The starting design was a 78-residue helical minibinder, modelled against the strands and loops of a DUF2606 domain-containing protein from the Bacillus cereus group. All structures and binding effects described here were predicted by computation, and none was measured.

Target sequence: MSSCIANNEENASKVGNPITFYVQNKEKQPIKDFEIMLIKDESPGPSKEIVISIGKTNQEGKFIWETPRKGKYIILLPNNEKKAIVINDRNIAELITINVN

Starting binder: SSRRIVVLKIRQLIPILEQGPISKRIREIINELKRAIKEGRSARELIRLLRELLREVKDPNSRESIRAIIRSLEEIAQ

The two are predicted to dock like this:
Amino acid sequence: MSSCIANNEENASKVGNPITFYVQNKEKQPIKDFEIMLIKDESPGPSKEIVISIGKTNQEGKFIWETPRKGKYIILLPNNEKKAIVINDRNIAELITINVN
Amino acid sequence: SSRRIVVLKIRQLIPILEQGPISKRIREIINELKRAIKEGRSARELIRLLRELLREVKDPNSRESIRAIIRSLEEIAQ
């Protein structure tokens, strides 16, 4: 018997697979309460100021973005390091490790 | 970076600093920094507070992040 899941194909085409973020310091200790903020990296010019807060890490330094929107992003970091991510149909069981400090 | 982006980086730095025990002096500077951000104080004032913080913070990685933020603010203050 087939599974009858609600048909949201237009919305699903914009939504990637869940992504797990893990935030740690240079001693590989988890950082709790780190706000994961992304800058959408699709527009040429000054619209790069759009910041999307997706959530905060838990006690284990983890946050799961359950329904990520497809696109290109730069992860905001407190240093000058730039970390780009791309969310598309190829991201399967993705773990993104963020090293701070 | 714009002032807005730099301020968001300061907000990210605070929970990193607060993870461990911090001195009363560091706590006072963090509180002043939060207030300065809320009140929209100048880049020069934010730099002053961050330099005070740099004198107190020992962790090399945190110090490097503070210095990077200061450099970004100095570019804005020109």

Helix 1 supplied most of the interface. Binder Ile5 and Leu8 covered a hydrophobic patch formed by target Met37, Val51 and Leu76, while binder Lys9 lay along target Leu76, Leu77 and Pro78. Binder Gln12 sat among target Phe34, Leu76 and Pro78, hydrogen bonding to the target backbone at Glu35 and Leu76. Binder Ile16 and Gln19 extended this face, and helix 4 met target Asn79 and Asn101. Each new design was made from the best one so far, termed the baseline.

## Design 1: N61S/S62A

Benchmarked against the baseline, the N61S/S62A variant ranked far lower for predicted binding. In helix 4, binder Asn61 had rested on target Asn101, which binder Ser62 only grazed. The variant could not be placed reliably, perhaps because shortening both side chains removed support at this edge. It was discarded.

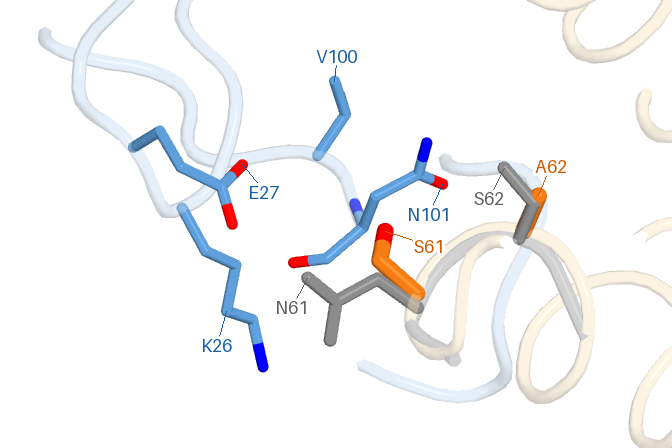
N61S/S62A laid onto the earlier pose, with old side chains in gray, new ones in orange, and target Lys26, Glu27, Val100 and Asn101 in blue. Throughout, dashed lines are the polar contacts of just the one model drawn; the text counts only contacts that most of the models share.

## Design 2: P15K/I16T

P15K/I16T was predicted to leave binding neither appreciably tighter nor looser. In helix 1, Lys15 formed a salt bridge with target Asp33, which the proline had scarcely reached. Binder Thr16 kept the isoleucine's contacts with target Phe34 and Val100 and added a hydrogen bond to target Asn101. Binder Gln12, however, lost its bond to the target Glu35 backbone, possibly offsetting the gains. The baseline stood.

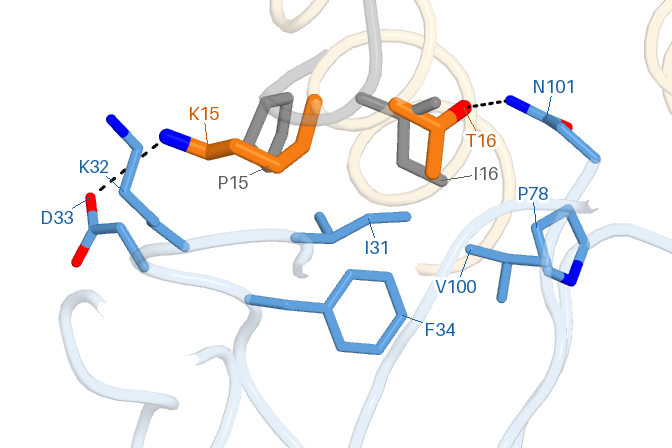
P15K/I16T with target residues including Asp33, Phe34, Val100 and Asn101.

## Design 3: K9F/I16H

When K9F/I16H was compared with the baseline, its predicted binding was judged far worse. Binder Lys9 had followed the target loop from Leu76 to Pro78, and binder Ile16 had covered target Phe34 and Val100. Rigid rings may fit these sites poorly, although no dependable complex emerged to show this. Neither mutation was kept.

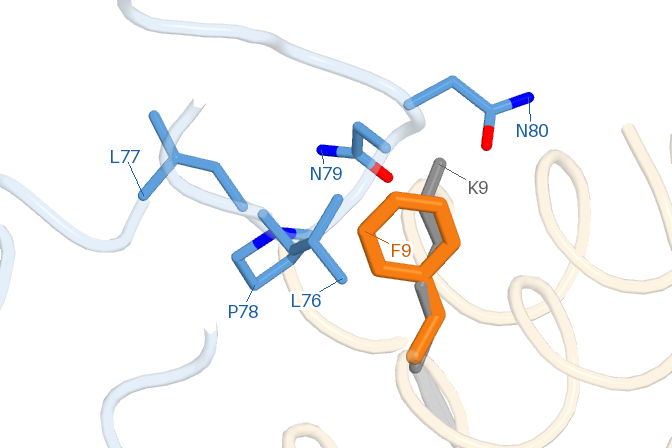
K9F beside the target loop from Leu76 to Asn80.

## Design 4: L8I/I69K/S72E

The L8I/I69K/S72E variant ranked below the baseline for predicted binding and was dropped. Binder Leu8 had occupied the hydrophobic patch, while Ile69 and Ser72 in helix 4 had skimmed target Pro78 and Asn80. With the variant's placement uncertain, altered branching at position 8 could not be separated from the new charges as a cause.

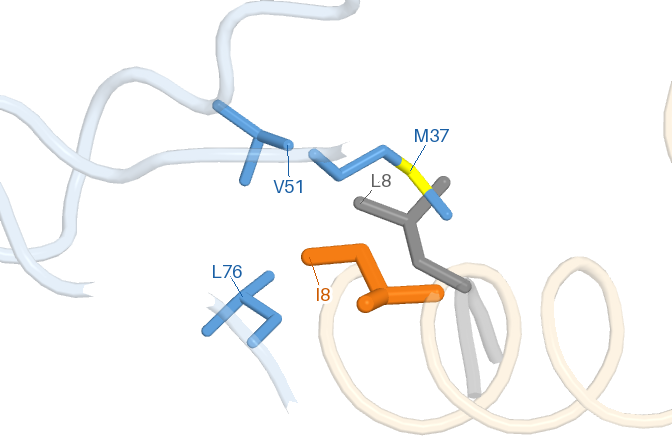
L8I with target Met37, Val51 and Leu76.

## Design 5: R11K/Q19Y

R11K/Q19Y was expected to give a much looser binder and was rejected. Binder Arg11 had formed a salt bridge with target Glu35, and binder Gln19 had leaned on target Ile31. Lysine keeps the charge with less reach, and tyrosine adds bulk. Either might have interfered, but the binding geometry remained unresolved.

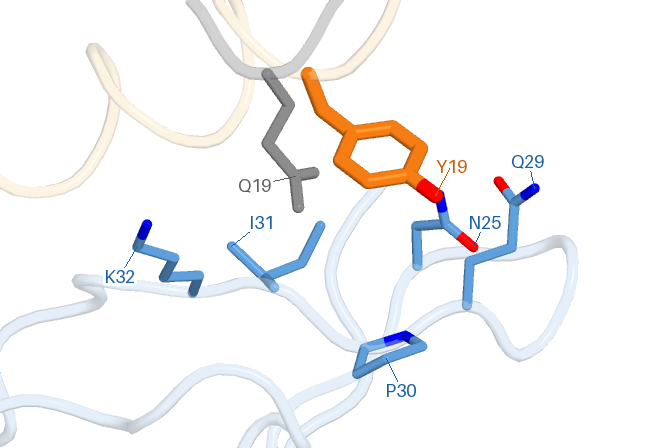
Q19Y near target Pro30, Ile31 and Lys32.

## Design 6: S2K/Q12H

Assessed against the baseline, S2K/Q12H was judged far worse in modelled binding and was set aside without a trustworthy pose. Binder Ser2 had been peripheral, in a loop near target Glu49, whereas binder Gln12 had made central packing contacts and hydrogen bonds. A histidine ring may not reproduce the reach and geometry of that amide, making Q12H the likelier cause, though it was not tested alone.

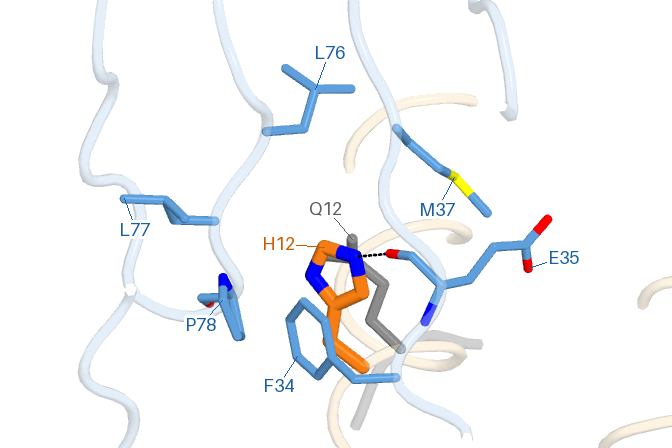
Q12H among target Phe34, Glu35, Met37, Leu76 and Pro78.

## Design 7: L8Y/S65A

The L8Y/S65A variant ranked about equally with the baseline for predicted binding. Binder Tyr8 retained target Met37 and Val51 but lost Leu76. In helix 4, Ala65 settled against target Pro78, which the serine had only brushed. These changes may have balanced, and neither was adopted.

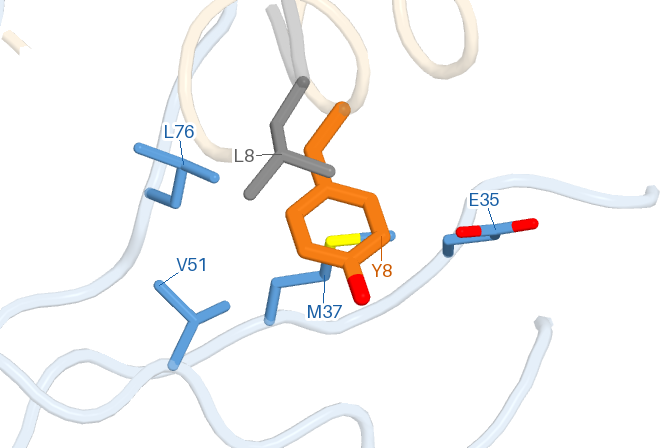
L8Y with target Glu35, Met37, Val51 and Leu76.

## Design 8: K9R/S62M

K9R/S62M left computed binding about as tight as before. Binder Arg9 exchanged the lysine's packing for a hydrogen bond to the backbone of target Leu77, while binder Met62 lacked even the serine's slight contact with target Asn101. Binder Leu8 and Gln12 also stopped packing against target Leu76. Packing seemed to have been traded for hydrogen bonding without net benefit, and the baseline remained.

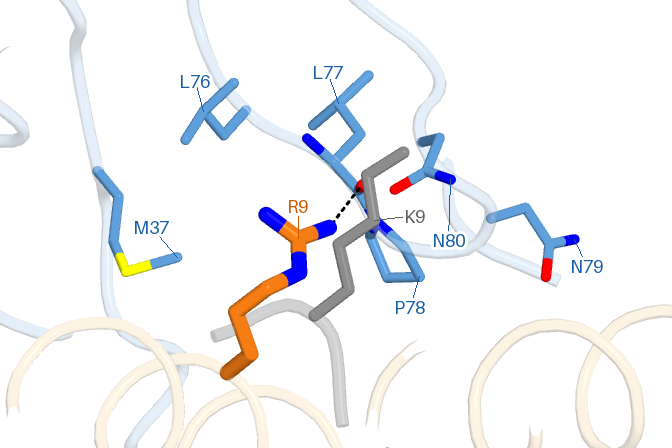
K9R with target Met37 and the loop from Leu76 to Asn80.

## Design 9: I16Q/Q19M

The predicted binding of I16Q/Q19M was judged worse than the baseline's, and the pair was not retained. Glutamine put a polar amide where binder Ile16 had met hydrophobic target Phe34 and Val100, while methionine removed the binder's amide beside target Ile31. Either could have been costly, but the model offered no reliable arrangement to inspect.

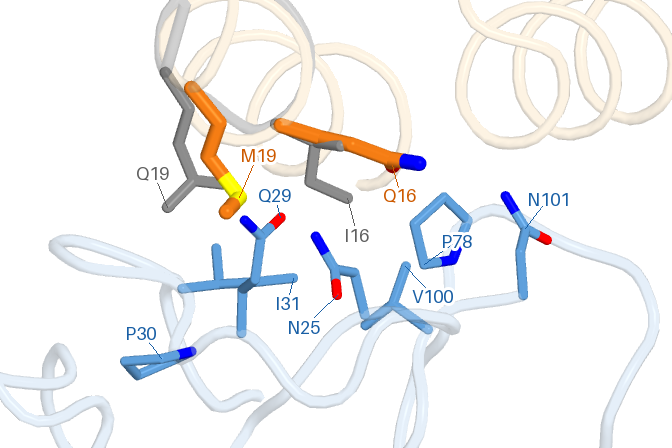
I16Q/Q19M with target residues including Ile31, Pro78 and Val100.

## Design 10: K9R/S62N

Benchmarked against the baseline, K9R/S62N ranked higher for predicted binding and replaced it. Binder Arg9 gave up the lysine's packing and hydrogen bonded to target Asn80. Binder Asn62 turned the serine's glancing contact with target Asn101 into a hydrogen bond, and binder Gln19 and Asp59 also bonded to that residue, although some packing on target Val51 and Leu76 was lost. Since Design 8 differed only at position 62, asparagine appeared preferable to methionine there, plausibly because its amide suited a polar partner.

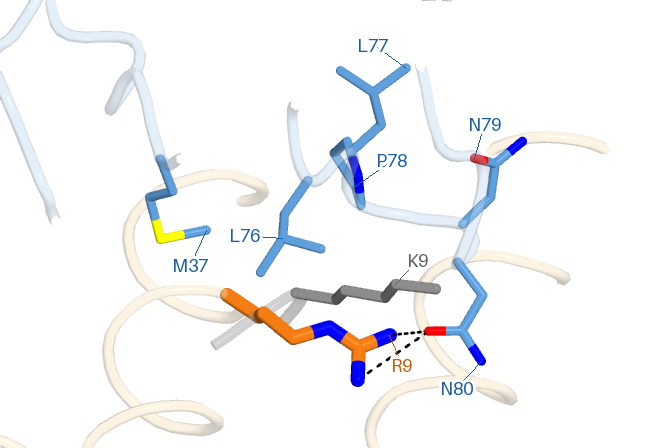
K9R with target residues including Leu76, Pro78 and Asn80.

## Design 11: V7Y/E56Y

V7Y/E56Y was predicted to make a tighter binder, and both mutations were carried forward. Neither position 7 in helix 1 nor position 56 in helix 3 held a steady target contact before or after. Binder Ile16 gained packing against target Asn101, but the contacts did not clearly explain the improvement.

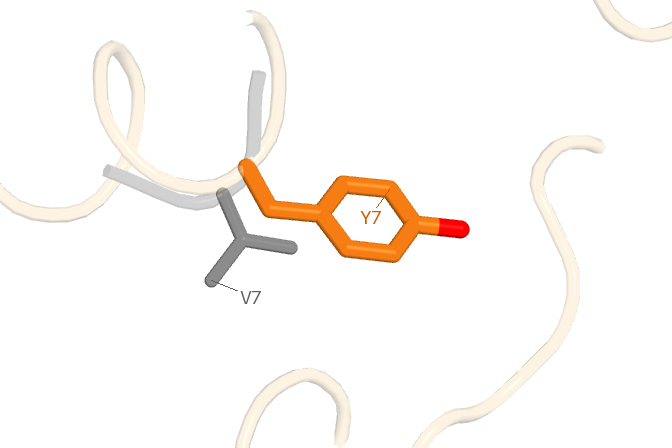
V7Y, with no target residue close enough to be drawn.

## Design 12: I37L/A68S

Set against the new baseline, I37L/A68S was judged worse in computed binding and was discarded. Binder position 37, in helix 2, stayed off the interface, and binder Ser68 grazed target Asn80 just as the alanine had. The hydrogen bond from binder Asp59 to target Asn101 disappeared, suggesting an indirect effect.

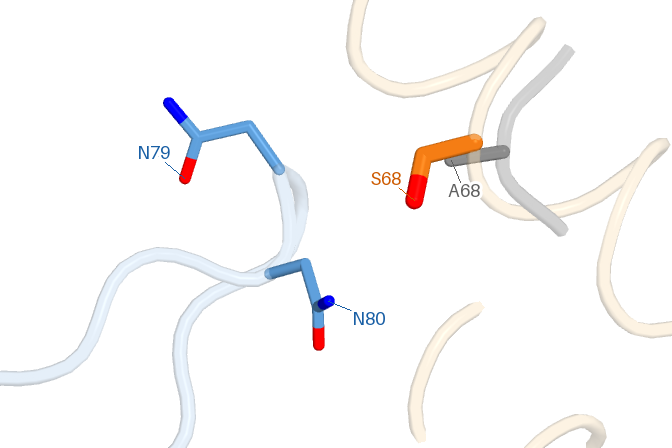
A68S beside target Asn79 and Asn80.

## Design 13: R9Q/E64R

The R9Q/E64R variant ranked lower for predicted binding, leaving the baseline in place. Binder Gln9 preserved the hydrogen bond to target Asn80 and added packing against target Leu76, while position 64 in helix 4 remained marginal to target Asn79. Binder Ile16 lost its contact with target Asn101, but these modest changes gave no clear explanation.

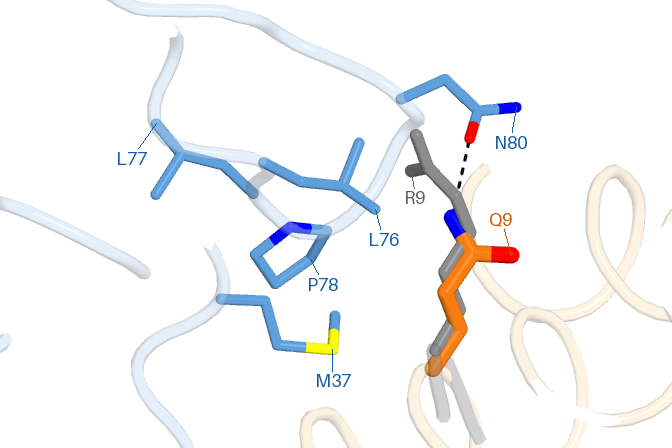
R9Q with target Met37, Leu76, Leu77, Pro78 and Asn80.

## Design 14: P15I/I22F/S72D

P15I/I22F/S72D was expected to tighten binding and became the baseline. Binder Pro15 had rested on target Ile31, whereas its replacement only skimmed the target from Ile31 to Phe34. Binder loop position 22 remained off the interface, and binder Asp72 came just within reach of target Asn80.

Elsewhere, binder Leu8 and Arg9 gained packing against target Leu76, and the arginine bonded to the backbone of target Pro78. Binder Arg11 and Gln12 lost their polar links to target Glu35, as did binder Arg4 to target Val51. Because proline disrupts helical hydrogen bonding, its removal may have reseated helix 1, though no design isolated that mutation.

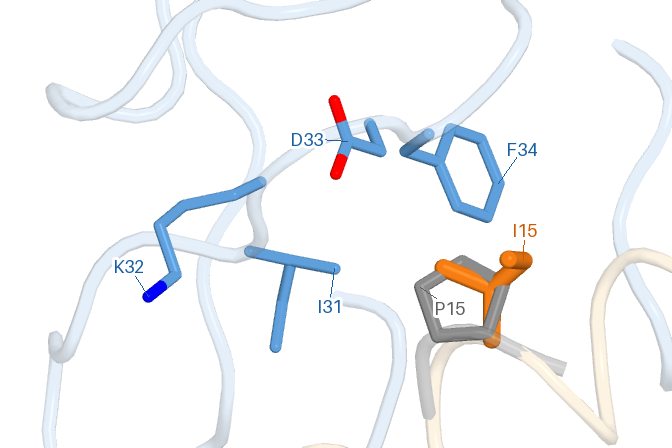
P15I beside target Ile31, Lys32, Asp33 and Phe34.

## Design 15: R4T/L8I/I69L

The modelled binding of R4T/L8I/I69L was judged far worse than the baseline's, and it was rejected. Binder positions 4 and 69 lost faint contacts with target Val51 and Pro78. Binder Ile8 kept target Met37 but no longer reached Leu76, and binder Arg9 lost its hold on target Leu76 and Asn80. Isoleucine branches closer to the backbone than leucine and may fit this patch poorly, consistent with Design 4, although both designs carried other mutations.

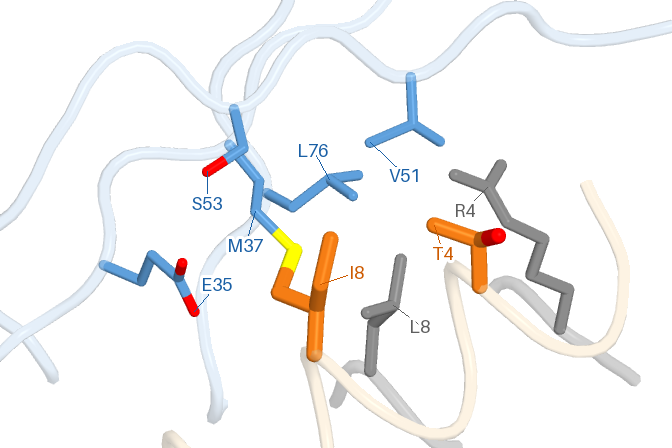
R4T/L8I with target residues including Met37, Val51 and Leu76.

## Design 16: R9K/N62A

Against the baseline, R9K/N62A ranked far lower for predicted binding and was not kept. Binder Arg9 had hydrogen bonded to target Asn80 and the target backbone at Leu77 and Pro78, while binder Asn62 had bonded to target Asn101. No convincing complex was obtained, possibly because lysine lacks arginine's broad array of donors and alanine's side chain cannot hydrogen bond.

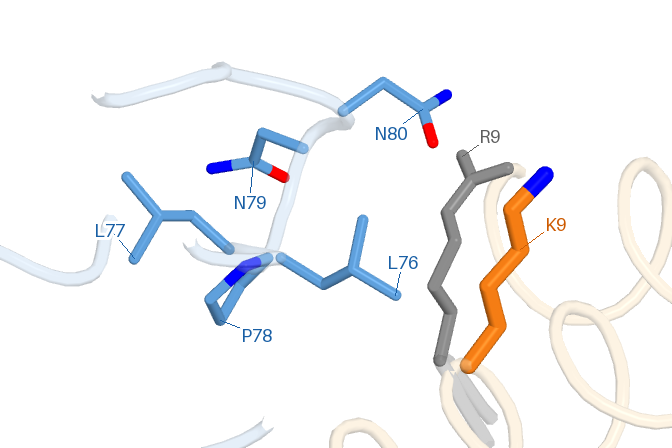
R9K beside the target loop from Leu76 to Asn80.

## The resulting binder

Design 14 was the best overall, carrying V7Y/K9R/P15I/I22F/E56Y/S62N/S72D. It ranked far above the start for predicted binding, and its interface was modelled with confidence.

Final sequence: SSRRIVYLRIRQLIIILEQGPFSKRIREIINELKRAIKEGRSARELIRLLRELLRYVKDPNNRESIRAIIRDLEEIAQ

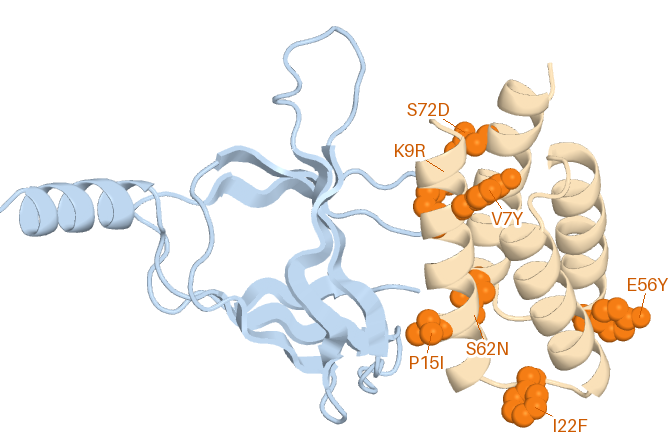
The final complex, with the target in pale blue, the binder in pale orange and side chains that differ from the start as orange spheres.

The predictions favored a helix 1 that combined hydrophobic packing with hydrogen bonds to the target backbone. Aliphatic binder residues supplied much of the packing: Ile5 against target Glu49 and Val51, Leu8 against target Met37 and Leu76, and Ile16 against target Phe34, Pro78 and Val100. Long polar binder side chains both packed and bonded to backbone: Arg9 at target Leu77 and Pro78, Gln12 at target Leu76, and Gln19 at target Lys32. Alongside this helix, the favored binder placed the amides of Asn61 and Asn62 at target Asn101, the small Ser65 and Ala68 at target Asn79, and the acidic Asp59 in a salt bridge with target Lys26.

The predictions disfavored binders carrying isoleucine at position 8, phenylalanine or glutamine at 9, histidine at 12, histidine or glutamine at 16, tyrosine or methionine at 19, or alanine at 62. Each was tested alongside other mutations, so these remain provisional choices to avoid.